How can a nanobody grip a surface that mixes exposed strands, greasy aromatic side chains and charged groups? Burying the hydrophobic parts is favorable, but each polar group stripped of water needs a new partner. General stress protein 26 from Bacteroidota poses this problem. All binding effects described here, like the structures behind them, are computed and have not been measured.

The target sequence, possibly one domain of the protein, is: MSTKNLYNKEAIDKLKELVEDARFCMMSTILSGQTPLLARPMTVQEVDDEGTLWFFSSKDGDQEYKVNTNSDMQLFFSNTDKQEYLSIYGKATIHTDKETIEKHWSKMADGWFDGKNDPNITVIAIHPEDIKYWETKHGKWMSSALLLYSALTGDDEVNPGISGKLKI

The starting nanobody, numbered sequentially like the target, is: DVQLVESGGGVVQPGGSLRLSCVASGYISGINGMGWYRQAPGKEREKVAHITSRGTTNYADSAKGRFTISRDESKNTVYLQMNSLRPEDTAAYYCRANDIELSMSYWGQGTLVTVSS

A model of the two together, with the target as the first chain:
């Protein structure tokens, strides 16, 4: 596994790519003394140019999974078809104002809900503080071919994977 | 793998009533919006009614005053009470469930409502 850390705009661009490919994450609030740690699936609506991850949520959601401003949050993204993974630690902010909801409202969300004015809508922003990623250099199919090549030739220089930190 | 199963459709005379039910199964996350849509032969699917997780309702103009949407949170079930039915209400009625956190919508297979003399 090769290591490649990315910084600033390149890190944000990689974050956007990996999030878009995965579509879903497991989101957990890190609470001292809570065992087991509770996690639930969520879809990222947007990764902005500052690297902030934006989610829609509901005030009437399960209170065990409640997210508050300044909550410590852990997110995991997985795309097994592309062999891409993310681990994100960050802080949450919670928004209920109409301007923030409208800023992040997408055309696909319009098809799911009766308007942006549903009083139950909240927006979760996750501000990353630590990001680790894993991906393959050559795609899943090419990586299998390179591993077969390595096994047949004994060439240990073949390394299909990259991991690193995204510093933003 | 959420499934929505509609029931309560049938044949009724004009001015009659029907109550549709939709049961969501396989739902692990909470549903934060459910509704009813309909599609008459040769027409596009159209919204009839929607209910939010807080119980706020919204109706198409064609349904206002005649139809009532309600839900039973403990059973993941939504109902559509249809009164004063008209021939133009004849359609396949589809349940839709929304999950805002997953950005997903789910559709049922539909239940047929026929309003005829």
């Amino acid at each position: 596994m090769s290591t490649k850390n990315l910084y600033n705009k390149e890190a944000i661009d990689k974050l956007k790519e990996l999030v878009e490919d995965a579509r879903f994450c497991m989101m957990s609030t890190i609470l001292s003394g809570q065992t087991p740690l509770l996690a639930r699936p969520m879809t990222v609506q947007e990764v902005d140019d500052e690297g902030t991850l934006w989610f829609f949520s509901s005030k009437d959601g399960d209170q065990e999974y409640k997210v508050n401003t300044n909550s410590d949050m852990q997110l995991f993204f997985s795309n097994t078809d592309k062999q891409e993974y993310l681990s994100i630690y960050g802080k949450a902010t919670i928004h209920t104002d109409k301007e923030t909801i409208e800023k992040h409202w997408s055309k696909m969300a319009d098809g799911w809900f009766d308007g942006k004015n549903d009083p139950n809508i909240t927006v979760i922003a996750i501000h990353p503080e630590d990001i680790k990623y894993w991906e393959t250099k050559h795609g899943k199919w090419m990586s299998s071919a390179l591993l077969l090549y390595s096994a047949l030739t004994g060439d240990d220089e073949v390394n299909p994977g990259i991991s690193g930190k995204l510093k933003i | 793998d959420v499934q929505l199963v509609e029931s309560g459709g049938g044949v009724v005379q004009p001015g009659g009533s029907l109550r549709l039910s939709c049961v969501a199964s396989g739902y692990i996350s909470g549903i934060n919006g459910m509704g009813w849509y309909r599609q008459a032969p040769g027409k596009e699917r159209e919204k009839v009614a929607h209910i939010t997780s807080r119980g706020t309702t919204n109706y198409a103009d064609s349904a206002k005053g005649r139809f009532t949407i309600s839900r039973d949170e403990s059973k993941n079930t939504v109902y559509l009470q249809m009164n004063s039915l008209r021939p133009e209400d004849t359609a396949a009625y589809y349940c839709r469930a929304n999950d805002i956190e997953l950005s997903m919508s789910y559709w049922g297979q539909g239940t047929l409502v026929t309003v005829s003399s």

Each mutant is made from the working design, the best so far, and compared with it. Substitutions are always in the binder.

What does L102->F do in CDR3, where leucine packs against target F24, P41 and M42 and its backbone bonds to T43? Predicted binding is greatly reduced. No reliable pose emerges, so a poor fit for the ring is only a guess.

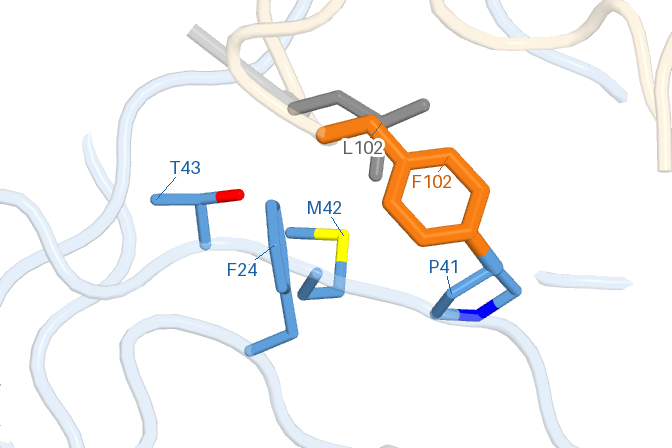
L102->F beside target F24, P41, M42 and T43, with the old side chain gray, the new one orange and target residues blue. Throughout, dashed lines are the polar contacts of just the one model drawn; the text goes by what most predictions agree on, which may be fewer bonds.

How do S53->P, I100->R and S103->H fare together? S53, in CDR2, hydrogen bonds to target N120, I100 rests on target F56, S57 and I121, and S103 contacts target T43 and Q45. Predicted binding is sharply reduced, and placement becomes uncertain. Charge in a greasy spot could be responsible, as could either lost hydroxyl.

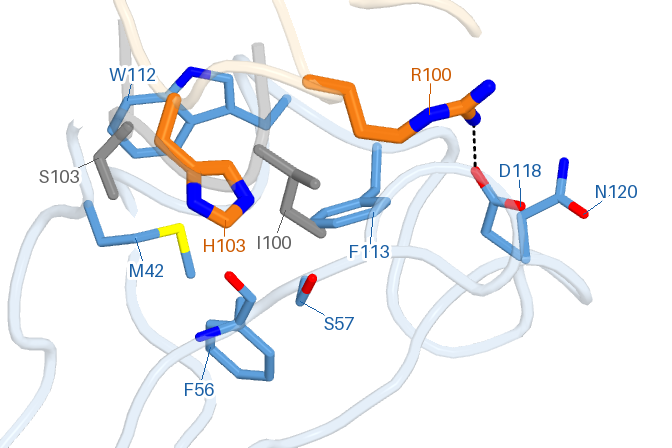
I100->R and S103->H near target F56, S57, W112 and F113.

What follows from S103->G and M104->P? The serine hydrogen bonds to target Q45, while the methionine has no steady contact. Predicted binding is again greatly reduced, with no dependable pose. Glycine loosens a backbone and proline constrains it, so CDR3 may change shape.

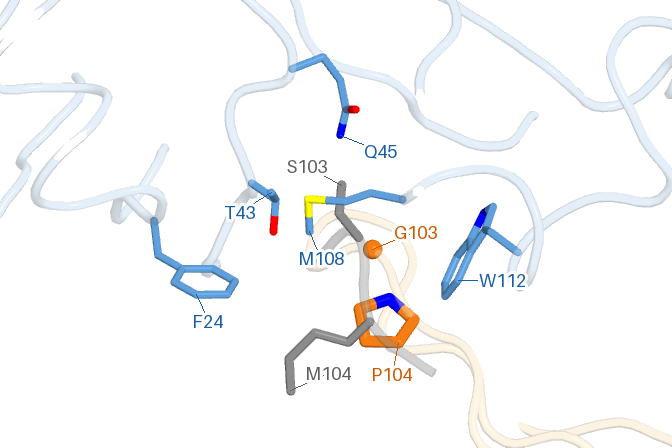
S103->G and M104->P near target T43, Q45, M108 and W112.

Suppose the same serine takes S103->V, alongside S105->N at a residue that grazes target W112? Predicted binding is reduced. V103 packs on target T43 and M108 but cannot bond to Q45, and N105 still only grazes. The missing hydrogen bond is a plausible cost.

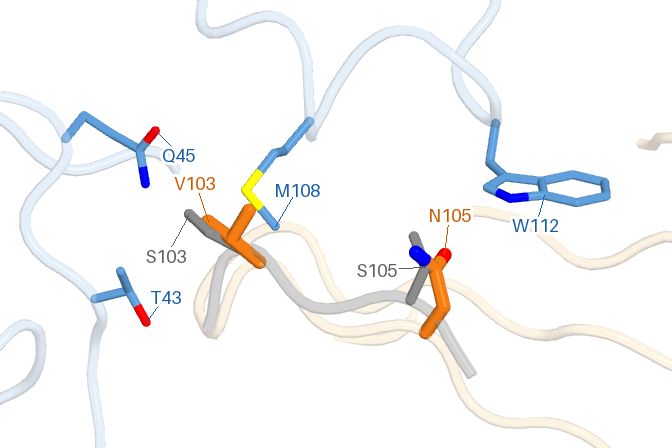
S103->V and S105->N with target T43, Q45, M108 and W112.

What about S53->Y, replacing the serine bonded to target N120? Predicted binding is essentially unchanged. Tyrosine leans on target D60, while binder T52 leaves target D118. The gains and losses may cancel, and the starting sequence remains the working design.

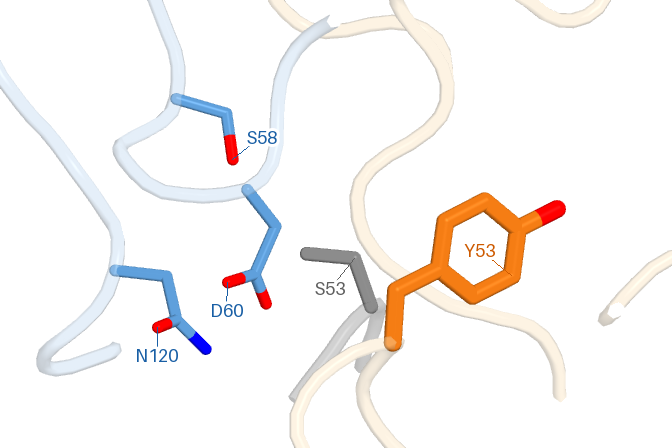
S53->Y with target S58, D60 and N120.

Where do S29->Y, I100->M and L102->H lead? S29, in CDR1, has no steady partner, whereas I100 and L102 pack on the target's strands. Predicted binding is heavily reduced. Without a trustworthy pose, disturbed hydrophobic packing is only a suspicion.

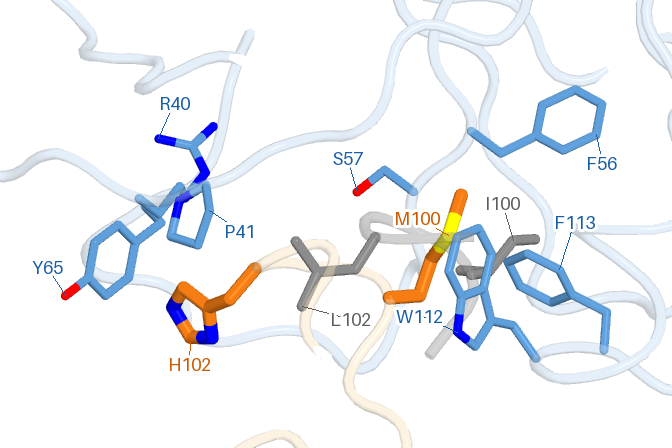
I100->M and L102->H near target P41, F56, S57 and W112.

What is the effect of E101->D with S103->G? E101 forms a salt bridge with target R40, packs on M42 and S57, and bonds to S57 and the T43 backbone; S103 bonds to target Q45. Predicted binding is reduced. Aspartate keeps the polar links, but the Q45 bond goes and the pose shifts, drawing CDR2 away from target N120. The shorter acid may pull the binder out of position, though glycine could also contribute.

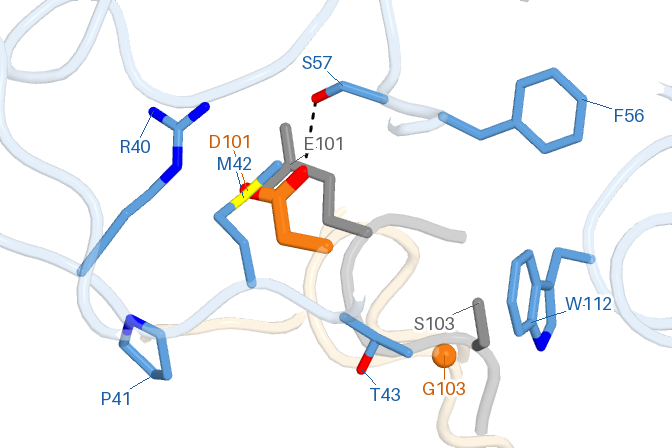
E101->D and S103->G with target R40, M42, T43 and S57.

What happens with S105->W, where serine only brushes target W112? Predicted binding is greatly reduced, and the complex has no convincing arrangement. There may be too little room for an indole.

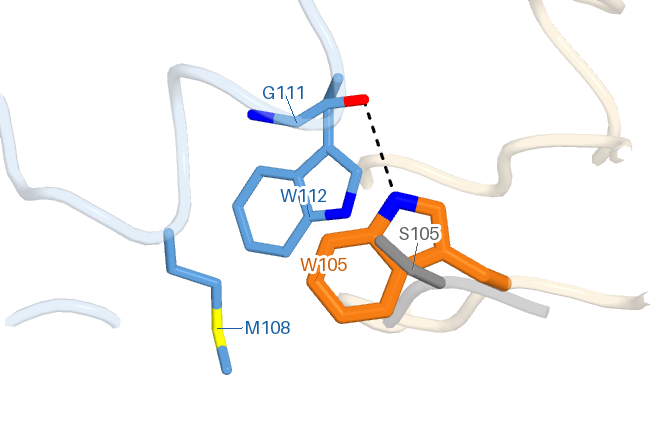
S105->W near target M108, G111 and W112.

How does T52->Y behave in CDR2, where threonine packs on target D118? The mutant leaves predicted binding about unchanged and is not kept. Tyrosine additionally reaches target W112, but binder S53 and R54 lose their bonds to target N120, perhaps offsetting the gain.

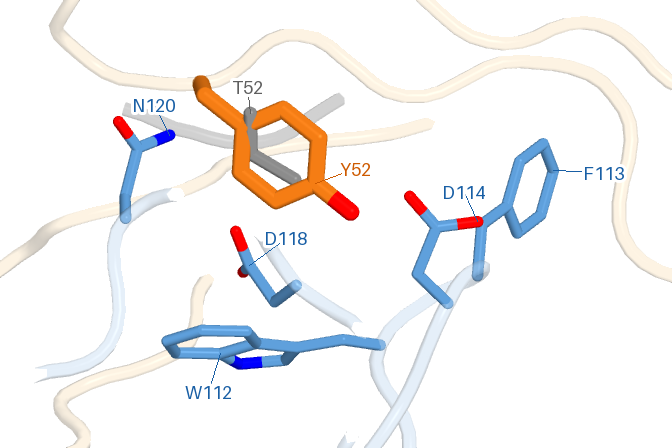
T52->Y with target W112, D114, D118 and N120.

What if S53->T accompanies L102->F, altering the bond to target N120 and the packing on target F24, P41 and M42? Predicted binding is reduced. T53 bonds to target D60 instead, and F102 keeps its other contacts but loses M42. The ring can evidently be accommodated, yet both mutants carrying it suggest that leucine fits better.

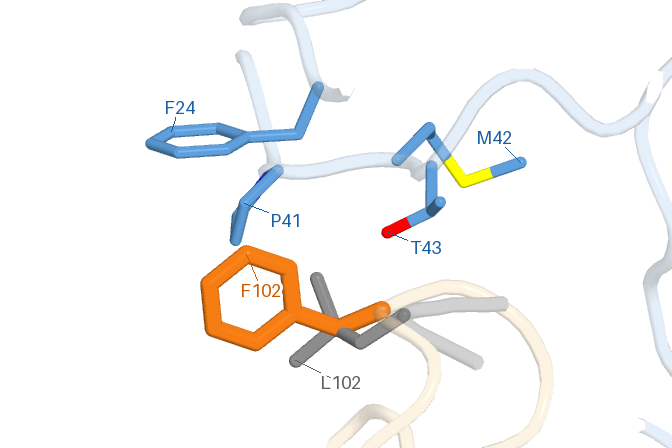
L102->F with target F24, P41, M42 and T43.

Now what of H50->V, I100->Y and E101->N? H50 skims target W112, I100 packs on target F56 and I121, and E101 pairs with target R40. Predicted binding is severely reduced, leaving no credible pose. Lost charge pairing and added bulk are both candidate causes.

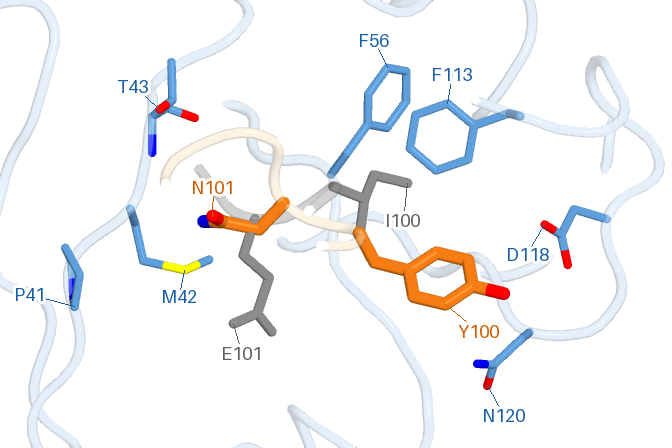
I100->Y and E101->N near target M42, T43, F56 and F113.

How does the binder respond to G33->A, T52->Y and R54->I? G33, in CDR1, lacks a steady contact, T52 touches target D118, and R54 makes a salt bridge with target D60 and bonds to N120. Predicted binding is improved, and this becomes the working design. A33, Y37 and R96 now pack on target F113. Y52 lies along target D118, P119 and N120 and, like H50, bonds to D114, while I54 merely rests on D60. A closer hold on the target's loop seems to outweigh the lost salt bridge. Since T52->Y alone was neutral, the gain appears to need at least one of its companions.

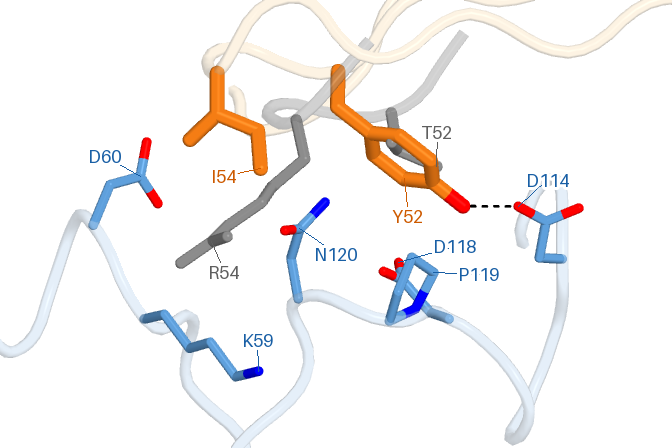
T52->Y and R54->I with target D60, D114, D118, P119 and N120.

What comes of N32->D and N98->R? N32 lightly touches target S58 and D118, and N98 packs on target W112 and F113. Predicted binding is improved, and both substitutions are carried forward. R98 packs on target F113 and I121 and forms a salt bridge with D118, while D32 makes only light contact. Arginine's long stem and charged tip suit a greasy patch edged by an acid, although its share of the gain is not isolated.

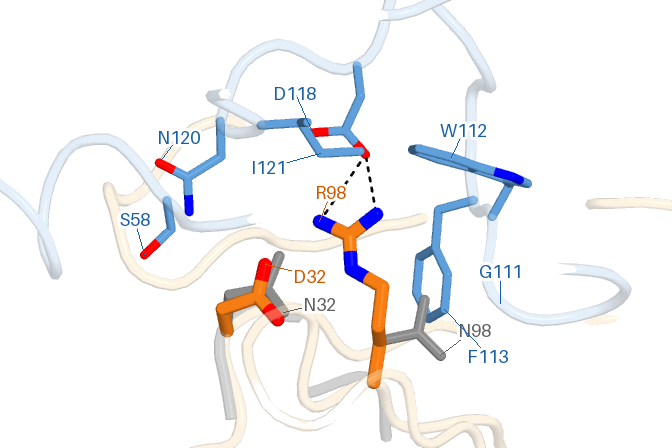
N98->R and N32->D with target S58, F113, D118 and I121.

What does D99->I do at a CDR3 position with no steady target contact? Predicted binding is improved, so it joins the working design. I99 has no steady contact either, but I100 now reaches target W112 and R96 bonds to the backbone of target G111. The effect is presumably indirect, through loop shape or the removal of negative charge near an acidic surface.

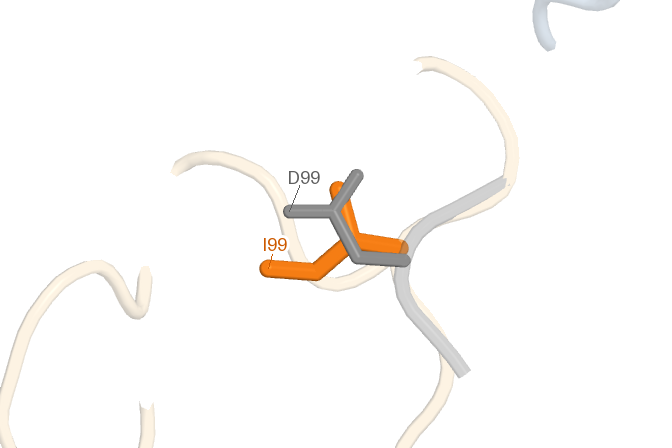
D99->I, with no target residue close enough to be drawn.

How do I54->K and E101->P compare, given that I54 packs on target D60 and N120 and E101 pairs with target R40? Predicted binding is greatly reduced. K54 hardly reaches D60, and P101 retains only the backbone bond to target T43. Losing the glutamate's network probably matters, though packing at 54 is lost too.

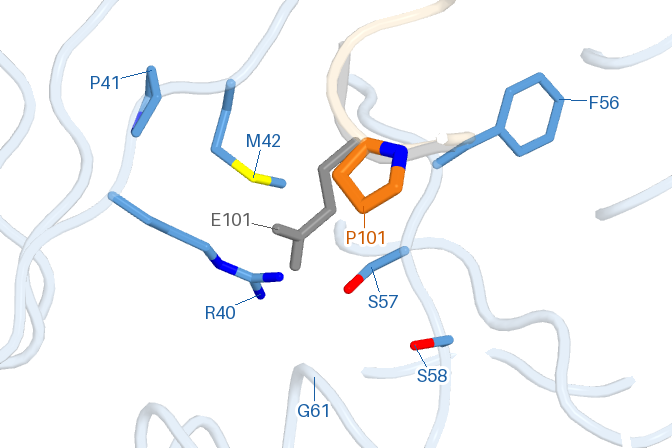
E101->P with target R40, M42, F56 and S57.

What results from N58->R, E101->Q and L102->N? N58 bonds to target D114, E101 pairs with target R40, and L102 packs on target P41 and M42. Predicted binding is reduced. R58 gains a salt bridge to D114, but framework K47 loses its own. Q101 holds R40 by a hydrogen bond only, and N102 keeps just its backbone bond. A weaker grip on the strand is the likely cost.

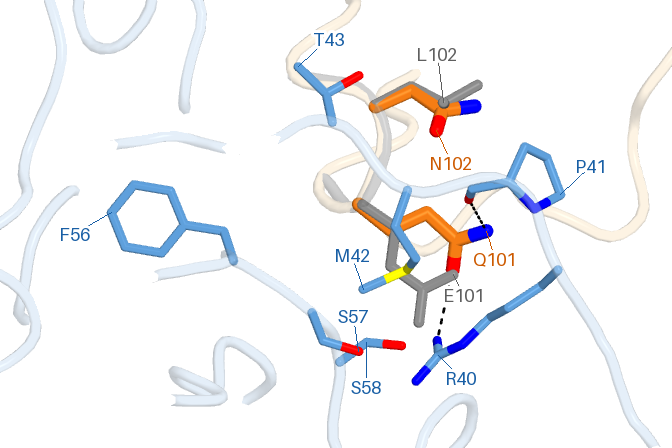
E101->Q and L102->N with target R40, P41, M42 and T43.

Consider Y27->E and Y52->K: what happens when one tyrosine packs on target P41 and the other bonds to target D114 and D118? Predicted binding is sharply reduced, with no well-defined pose. Lysine might complement those acids, but neither newcomer reproduces a ring's flat packing surface, which may explain the result.

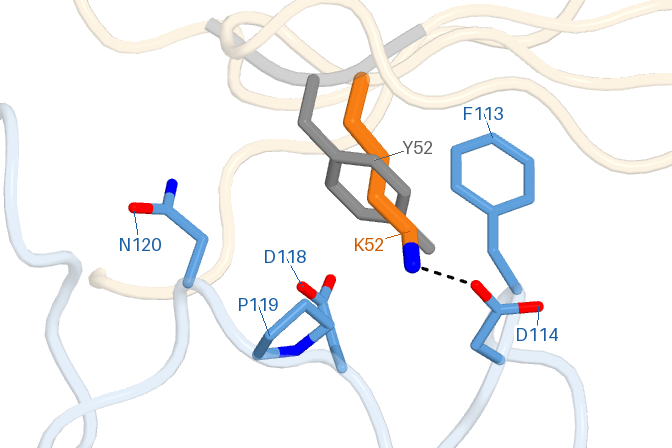
Y52->K with target F113, D114, D118, P119 and N120.

What does L102->E do where leucine covers target P41 and M42? Predicted binding is reduced. The backbone bond to target T43 survives, but the side-chain packing disappears, as does Y27's contact with target P41. A carboxylate seems ill suited to this nonpolar patch.

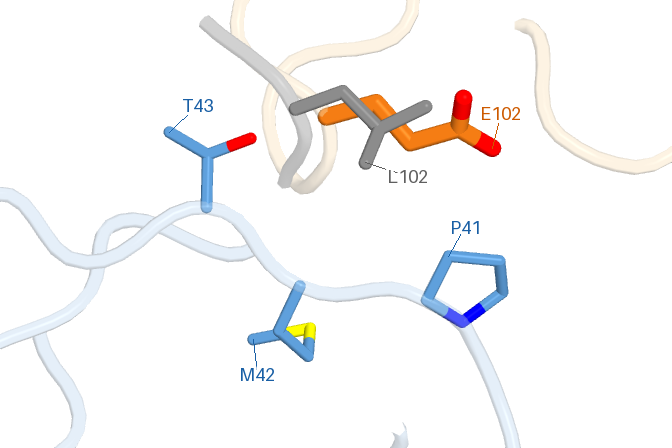
L102->E with target P41, M42 and T43.

The best design combines N32->D, G33->A, T52->Y, R54->I, N98->R and D99->I. Its modelled interface is confident, and predicted binding is greatly improved over the start.

Its sequence is: DVQLVESGGGVVQPGGSLRLSCVASGYISGIDAMGWYRQAPGKEREKVAHIYSIGTTNYADSAKGRFTISRDESKNTVYLQMNSLRPEDTAAYYCRARIIELSMSYWGQGTLVTVSS

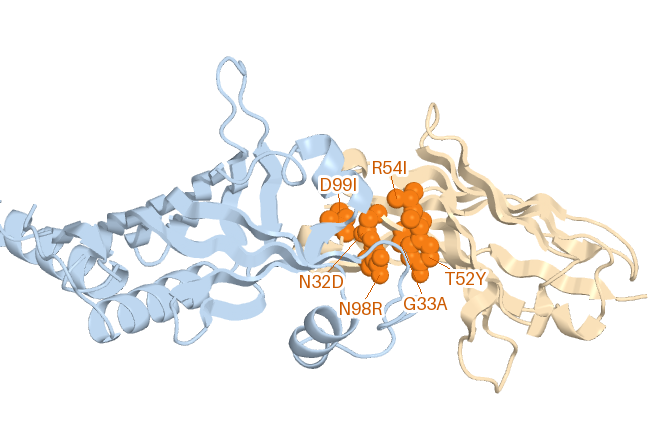
The final complex, with the target pale blue, the binder pale orange and side chains that differ from the start as orange spheres.

What, then, does this target want? Along its strands, the predictions favor keeping binder residues 100 to 103: isoleucine against target F56 and I121, glutamate paired with target R40, leucine over target P41 and M42, and serine bonded to target Q45. On the target's loop from W112 to N120, they favor packing combined with polar partners for D114 and D118, supplied by binder Y52 and R98 with help from A33, K47, H50 and N58. Isoleucine is preferred to aspartate at binder position 99, and a salt bridge from position 54 appears dispensable.

The predictions argue against aromatic or polar replacements at binder position 102 and tryptophan at 105. Less certainly, because the evidence comes from combined substitutions, they also disfavor changing I100, E101 or S103, or swapping tyrosines 27 and 52 for charged residues.